Nanobody design against a DUF403 protein from Coriobacteriia

The target was a DUF403 domain-containing protein from Coriobacteriia. Its site was a mostly helical surface, bordered by a loop, where acidic and basic side chains lay beside aromatic ones. All structures and binding effects described here were predicted by computer, not measured.

Target sequence: MGTLSLNRIDHLLWLGRYLERAFTTQRFILTAYDRVADRALDDIDGDWKGQLVDLGFNCETETPLEFFQRCLFNRDNPSSVARSMDAAYDNAIACRDALGTESLGYIQMAVNALEASSASDSPLLDLQLVQDNIMAFKGCIDDFVVDDAARCLVKCGMTVERIDLCARLRYRLDGIPHEVDRLASRLDRTGASYSRQAVKELAAQTFDPAFPQNVDDKGLERMIACANGIFA

Starting nanobody: QVQLQESGGGLVQAGGSLRLSCAASGTSLSIGFMGWYRQAPGKEREFVATISRGGRTSYADSVKGRFTISRDNAKNTVYLQMNSLKPEDTAVYYCAVSGEPRPEFGYWGQGTQVTVSS

Backbone model:
């Protein structure tokens, strides 16, 4: 029971983290794709190119479109949306008694939509279906999952990943203080051990009135380290 | 610590078949994703196939329709059925696994040689 409880906590946290990784990565890639479609690559400022390099883009070996394809669909890429969705599903199955059939159905439909979009003439529509099913899963666990600890673990995983990934991408940083506040309000309901020091440091960085206008690379690295240290 | 043992490699004529297997042992850590990669002499290691714990598979375009990955979760063993082999399939084949809950391949086998004669 104790060992199974620890595995259950990890499965629920990483279910949330992989769902959010898939969601946020997909949204960022679609935004970046629109920029490439509208502009020549050499017109793109160094900050944008730096963001892609931070995600693993190598202009010596691939085009931006090839990079986007492997970020979305290539399962040998551990950071891809496809790999993240598969990991989310596997973690969810391990905890299906807590999550229920309806919740799992939305994850399955997200995986199916992603597979369809890899072969599609209209990939944006199928990618929208992936996002819709992740959002439906989130609403489904709010309405139908009785186990408050399980629900809070999934939600904390999503929030930790959003903070981590948005910091790495320098993306939607203005929403991070709200996410930190929500995270702090949920942690005690998870029943899991967590670092109060990591939460305190994260709050101190993000509740600064100058955030995010004053954040530098070191600040982003500290945010990432704090977020990943909460459940470590 | 996970230990991986590949088997099933060898010499085969073009058009023939081989079945590779790889058993993972050692730790109580749950084995997540399992996969096969290959490396021909003078080339970089390349992806062949992966399978999730739930059984979702993916293949390199060069092997689709000819190779089938499967797994036995009770034995922590992954298999690669290789049919219609071609000389370009000649390589050392490596088994890889991840530890749940993460999908990154962190554990690799020593490799097994597959040689396809024309």

Residues are numbered sequentially along each chain, without an antibody scheme. Each step made two replacements in the best design so far, so its outcome belonged to the pair.

The first step made G54S and R56E in CDR2. The glycine's backbone had hydrogen-bonded to target D90, while the arginine had rested against target V111 and formed a salt bridge with D86. The pair was predicted to be very harmful, and no reliable binding arrangement emerged. Facing an aspartate with glutamate probably turned attraction into repulsion, and serine may have strained the loop.

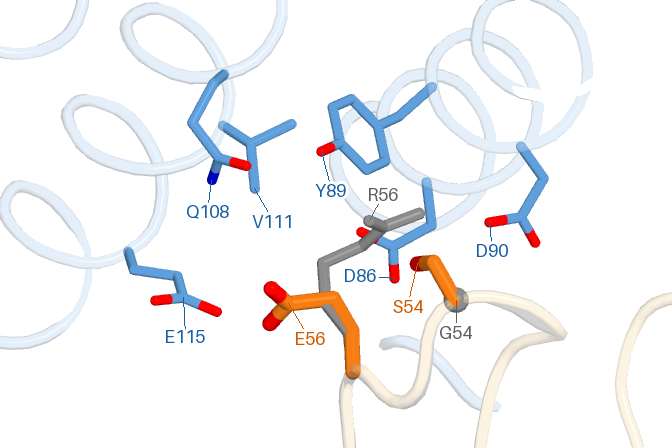
Binder G54S and R56E overlaid on the earlier pose near target D86, D90 and V111, with old side chains gray, new ones orange and target residues blue. Dashes in these pictures mark polar contacts in a single prediction; the discussion ignores those that don't recur across predictions.

Next came S30I in CDR1 and R102K in CDR3. The serine had lacked a steady partner, and the arginine had leaned on target W14. This step was predicted to be helpful, and both replacements were kept. Lysine stayed against W14, isoleucine grazed target H11, and binder E100 now hydrogen-bonded to that histidine instead of packing against it. These modest shifts did not clearly explain the gain.

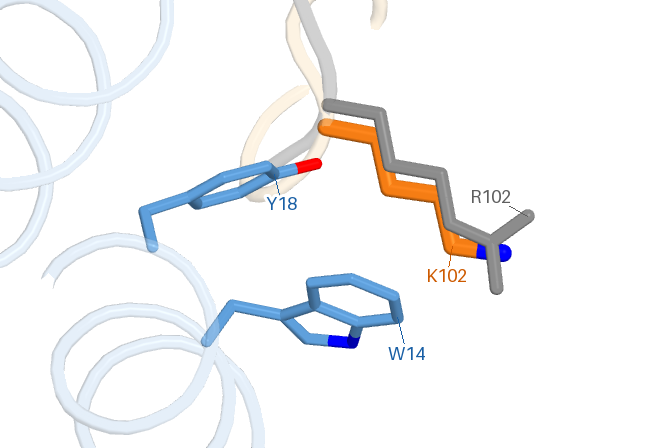
Binder R102K beside target W14 and Y18.

R53L in CDR2 and E100L in CDR3 followed. The arginine had made a backbone hydrogen bond with target D90; the glutamate had bonded to target H11 while lying near D90's negative charge. Predicted to be helpful, the pair was carried forward. Binder L53 kept the backbone bond and rested on D90, while binder L100 settled against target H11, D90 and N91. Relief of charge repulsion was a plausible reason. Elsewhere, binder E104 left target P78, and binder R56 traded its salt bridge with target D86 for a hydrogen bond to target N112, approaching the like-charged target R75.

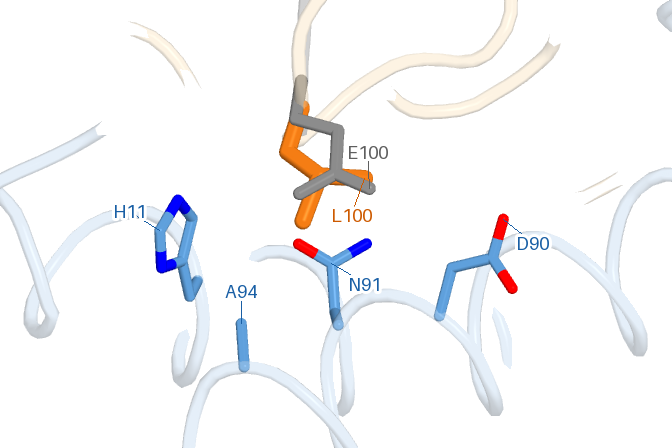
Binder E100L among target H11, D90, N91 and A94.

The fourth step combined P101S and K102R in CDR3. Both old residues had touched target W14, and the proline had also met target D10 and made a backbone hydrogen bond with N91. The change was predicted to be strongly harmful. Both new residues formed backbone hydrogen bonds with target Y18, and serine made another with W14, but its links to D10 and N91 were gone. Proline's rigid ring may have held the loop in a shape worth more than the new bonds.

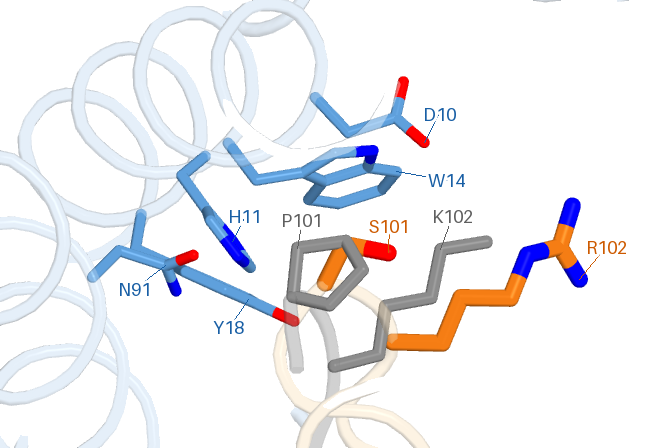
Binder P101S and K102R with target D10, W14, Y18 and N91.

F33G in CDR1 was then paired with K102R. The phenylalanine had lain across target R83 and D86, and the lysine against target W14. This combination was predicted to be very harmful, leaving the nanobody without a dependable placement. Since arginine at binder position 102 had allowed the starting design to dock, loss of the aromatic ring seemed the likelier cause.

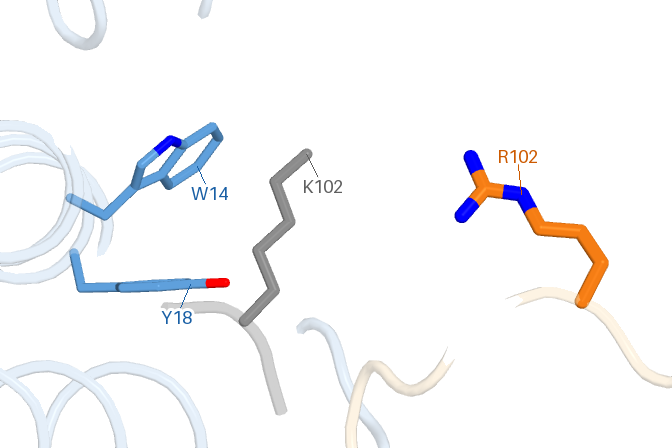
Binder K102R overlaid on the earlier pose beside target W14 and Y18.

The sixth step changed CDR1 neighbors through G32F and F33Y. The glycine had brushed target D90, next to the phenylalanine's contacts with target R83 and D86. Severe harm was predicted, and the complex could not be modelled with confidence. A bulky ring may not have fitted where glycine sat, and tyrosine's hydroxyl may have been costly to bury.

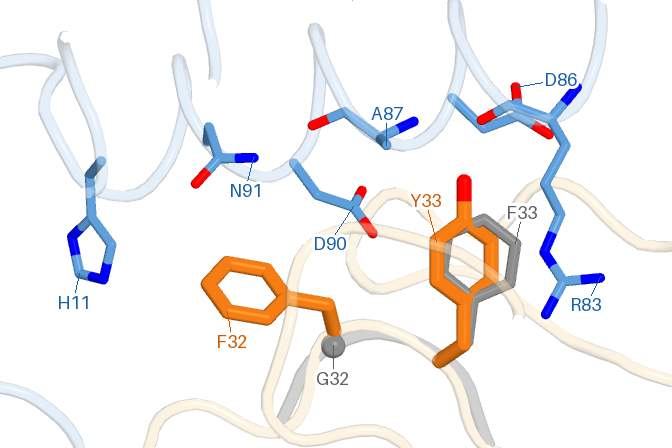
Binder G32F and F33Y overlaid on the earlier pose near target R83, D86 and D90.

The seventh step joined F33G to L100D, replacing the ring against target R83 and D86 and the leucine against target H11, D90 and N91. Together they were predicted to be highly harmful. No trustworthy arrangement resulted, plausibly because both hydrophobic side chains were gone and a negative charge had returned near target D90.

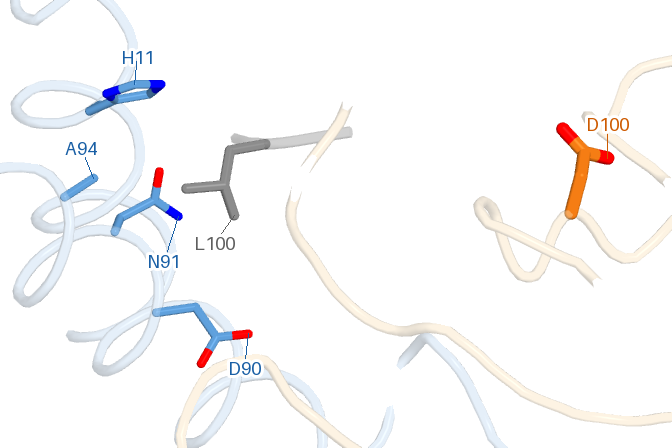
Binder L100D overlaid on the earlier pose near target H11, D90 and N91.

L29R in CDR1 was tried with L53I. Binder L29 had made no lasting contact, whereas binder L53 had engaged target D90 through packing and a backbone hydrogen bond. The pair was predicted to be very harmful. Arginine found no steady partner, and isoleucine kept both interactions while also reaching target I93. The contacts did not explain the loss.

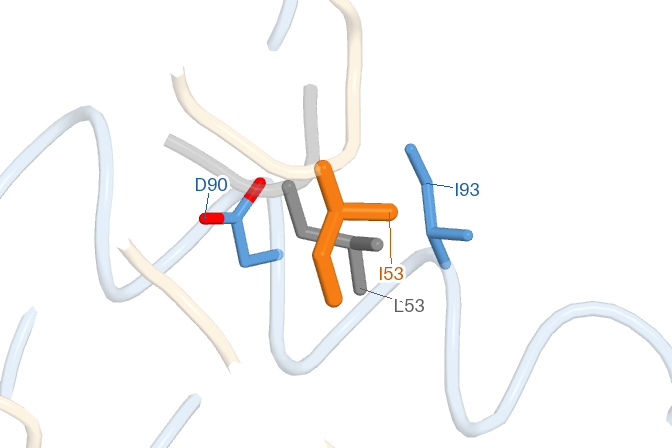
Binder L53I beside target D90 and I93.

The ninth step made F33Y and L53K, at the ring facing target R83 and D86 and the leucine facing target D90. It was predicted to be severely harmful, with no reliable pose. Lysine might seem suited to an aspartate, but the added hydroxyl, the lost leucine or both may have spoiled the fit.

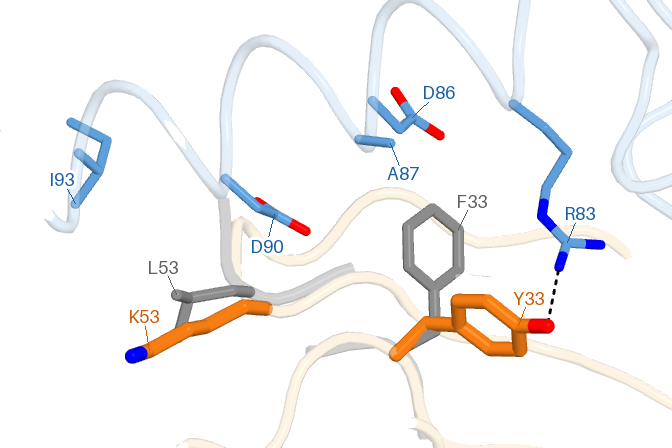
Binder F33Y and L53K with target R83, D86, A87, D90 and I93.

L53K was next combined with F105Q in CDR3. The leucine had rested on target D90, and the phenylalanine had only skimmed target R83. A strongly harmful effect was predicted. Lysine retained the packing and backbone bond but formed no salt bridge with D90, while glutamine lacked steady contact. Binder R56 swapped its bond to target N112 for a salt bridge with target D86. The design probably gave up useful hydrophobic surface for little return.

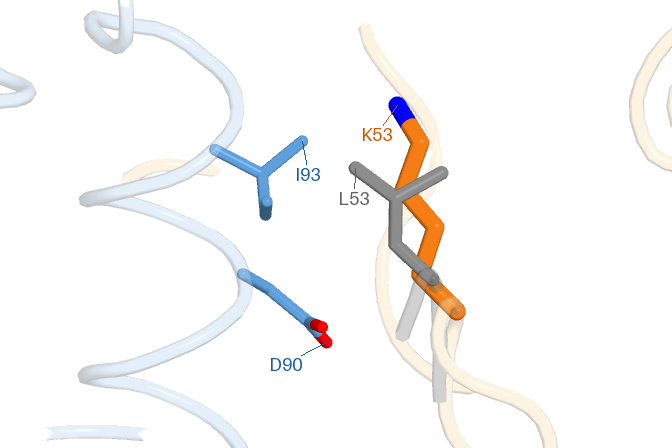
Binder L53K beside target D90 and I93.

The eleventh step introduced P103G and G106A in CDR3. The proline had touched target Y18 and A87 and made a backbone hydrogen bond with R83; binder G106 had no regular partner. This pair was predicted to be very helpful and became part of the best design so far. Binder G103 kept the bond to target R83 and added a backbone bond with target Y18, while the alanine made no steady contact. Glycine's flexibility may have let the backbone meet both partners, although alanine could also have shaped the loop.

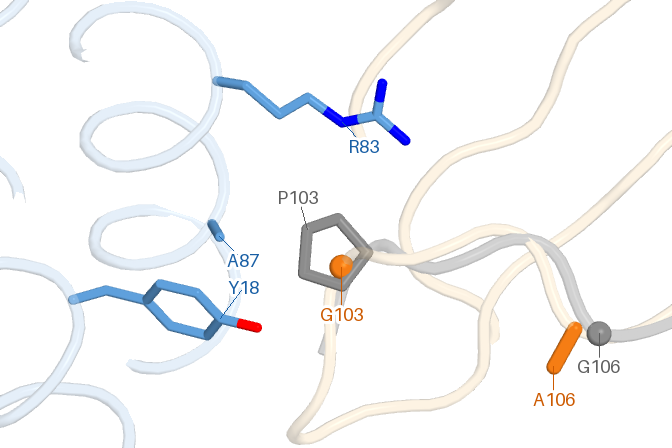
Binder P103G and G106A with target Y18, R83 and A87.

L29S and L100P came next. The first leucine had no stable contact, and the second had covered target H11, D90 and N91. The replacements were predicted to be highly harmful. Serine just reached target N7, while proline only grazed H11 and N91 and lost D90. Poorer packing or a constrained backbone probably outweighed the salt bridges that binder R56 gained with target D86 and E115.

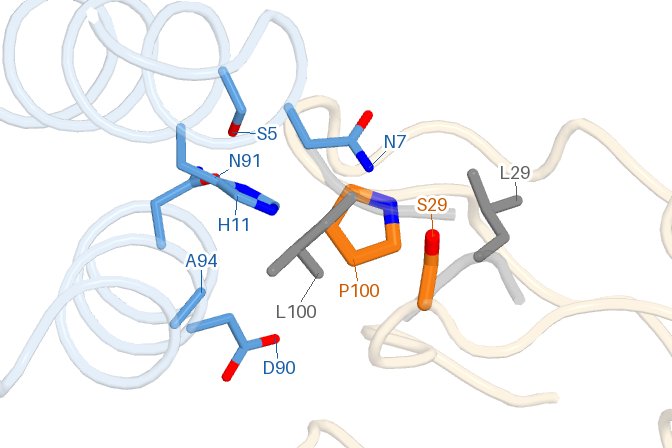
Binder L29S and L100P with target N7, H11, D90 and N91.

The thirteenth step paired S58E in CDR2 with F105L. The serine had sat against target R75, and the phenylalanine by now rested on target R83. The effect was predicted to be very harmful. Glutamate touched R75 without forming a salt bridge, and leucine scarcely reached R83, though binder R56 gained a bridge to target E115. A flat aromatic face may have suited target R83 better than leucine's branched tip.

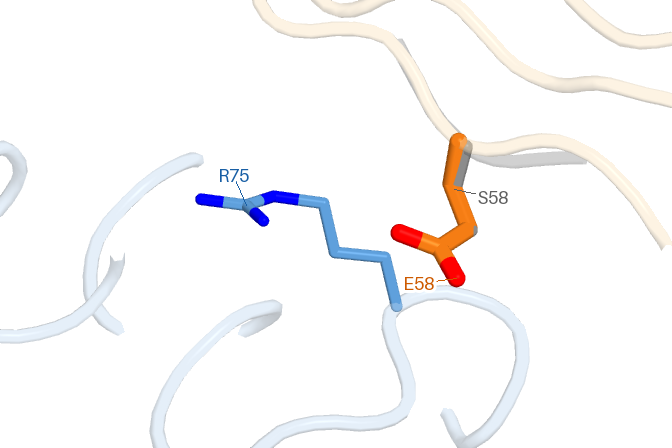
Binder S58E beside target R75.

G32M and L53F both altered neighbors of target D90, which the glycine had lightly touched and the leucine had packed against and hydrogen-bonded. They were predicted to be severely harmful, and the nanobody's placement became uncertain. Crowding by the larger side chains was a likely cause.

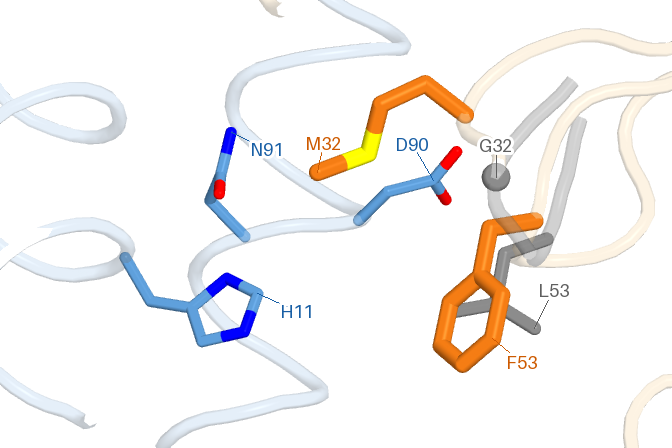
Binder G32M and L53F overlaid on the earlier pose near target H11, D90 and N91.

G32N was then tested with R56F. The glycine had skirted target D90; the arginine had lain along target D86 and V111 and hydrogen-bonded to N112. The step was predicted to be strongly harmful and yielded no dependable complex. Phenylalanine could not supply arginine's polar interactions, and asparagine may have lacked room.

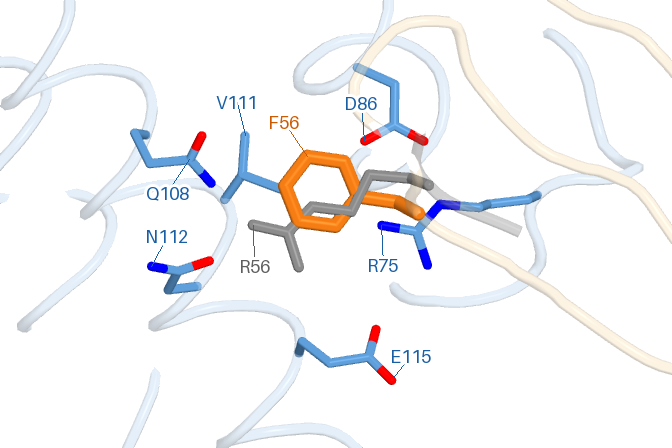
Binder R56F overlaid on the earlier pose near target D86, V111 and N112.

The best design overall came from the eleventh step and carried S30I, R53L, E100L, R102K, P103G and G106A. It was predicted to be far better than the start, with a confidently modelled interface.

Final nanobody: QVQLQESGGGLVQAGGSLRLSCAASGTSLIIGFMGWYRQAPGKEREFVATISLGGRTSYADSVKGRFTISRDNAKNTVYLQMNSLKPEDTAVYYCAVSGLPKGEFAYWGQGTQVTVSS

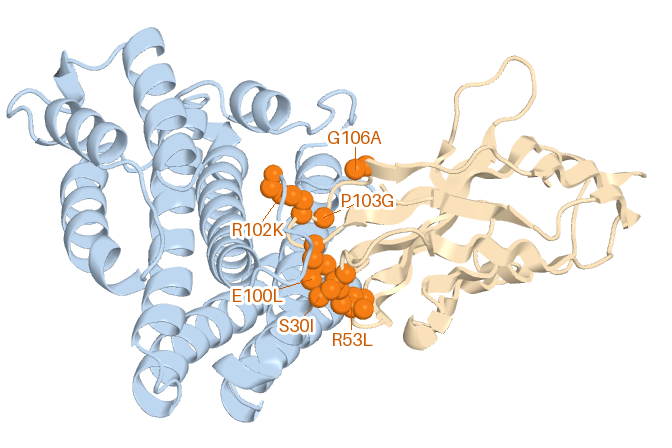
The final complex, with the target pale blue, the binder pale orange and side chains differing from the start as orange spheres.

For this target, the predictions favored uncharged binder side chains around target D90: leucines at 53 and 100, with glycines at 32 and 54. They favored binder F33 and F105 against target R83, and a CDR3 with P101 and K102 on target W14 and G103 hydrogen-bonded to target Y18 and R83. Binder R56 supplied a long, polar side chain along target D86, V111 and N112, binder S58 met target R75, and framework Y37 and F47 met target D76.

The predictions disfavored pairs that enlarged binder position 32, replaced F33, F105, L53 or P101, or put an acid at 56, 58 or 100, though none of these replacements was tested alone. Added salt bridges did not rescue a design; close packing and a well-placed backbone appeared to matter more.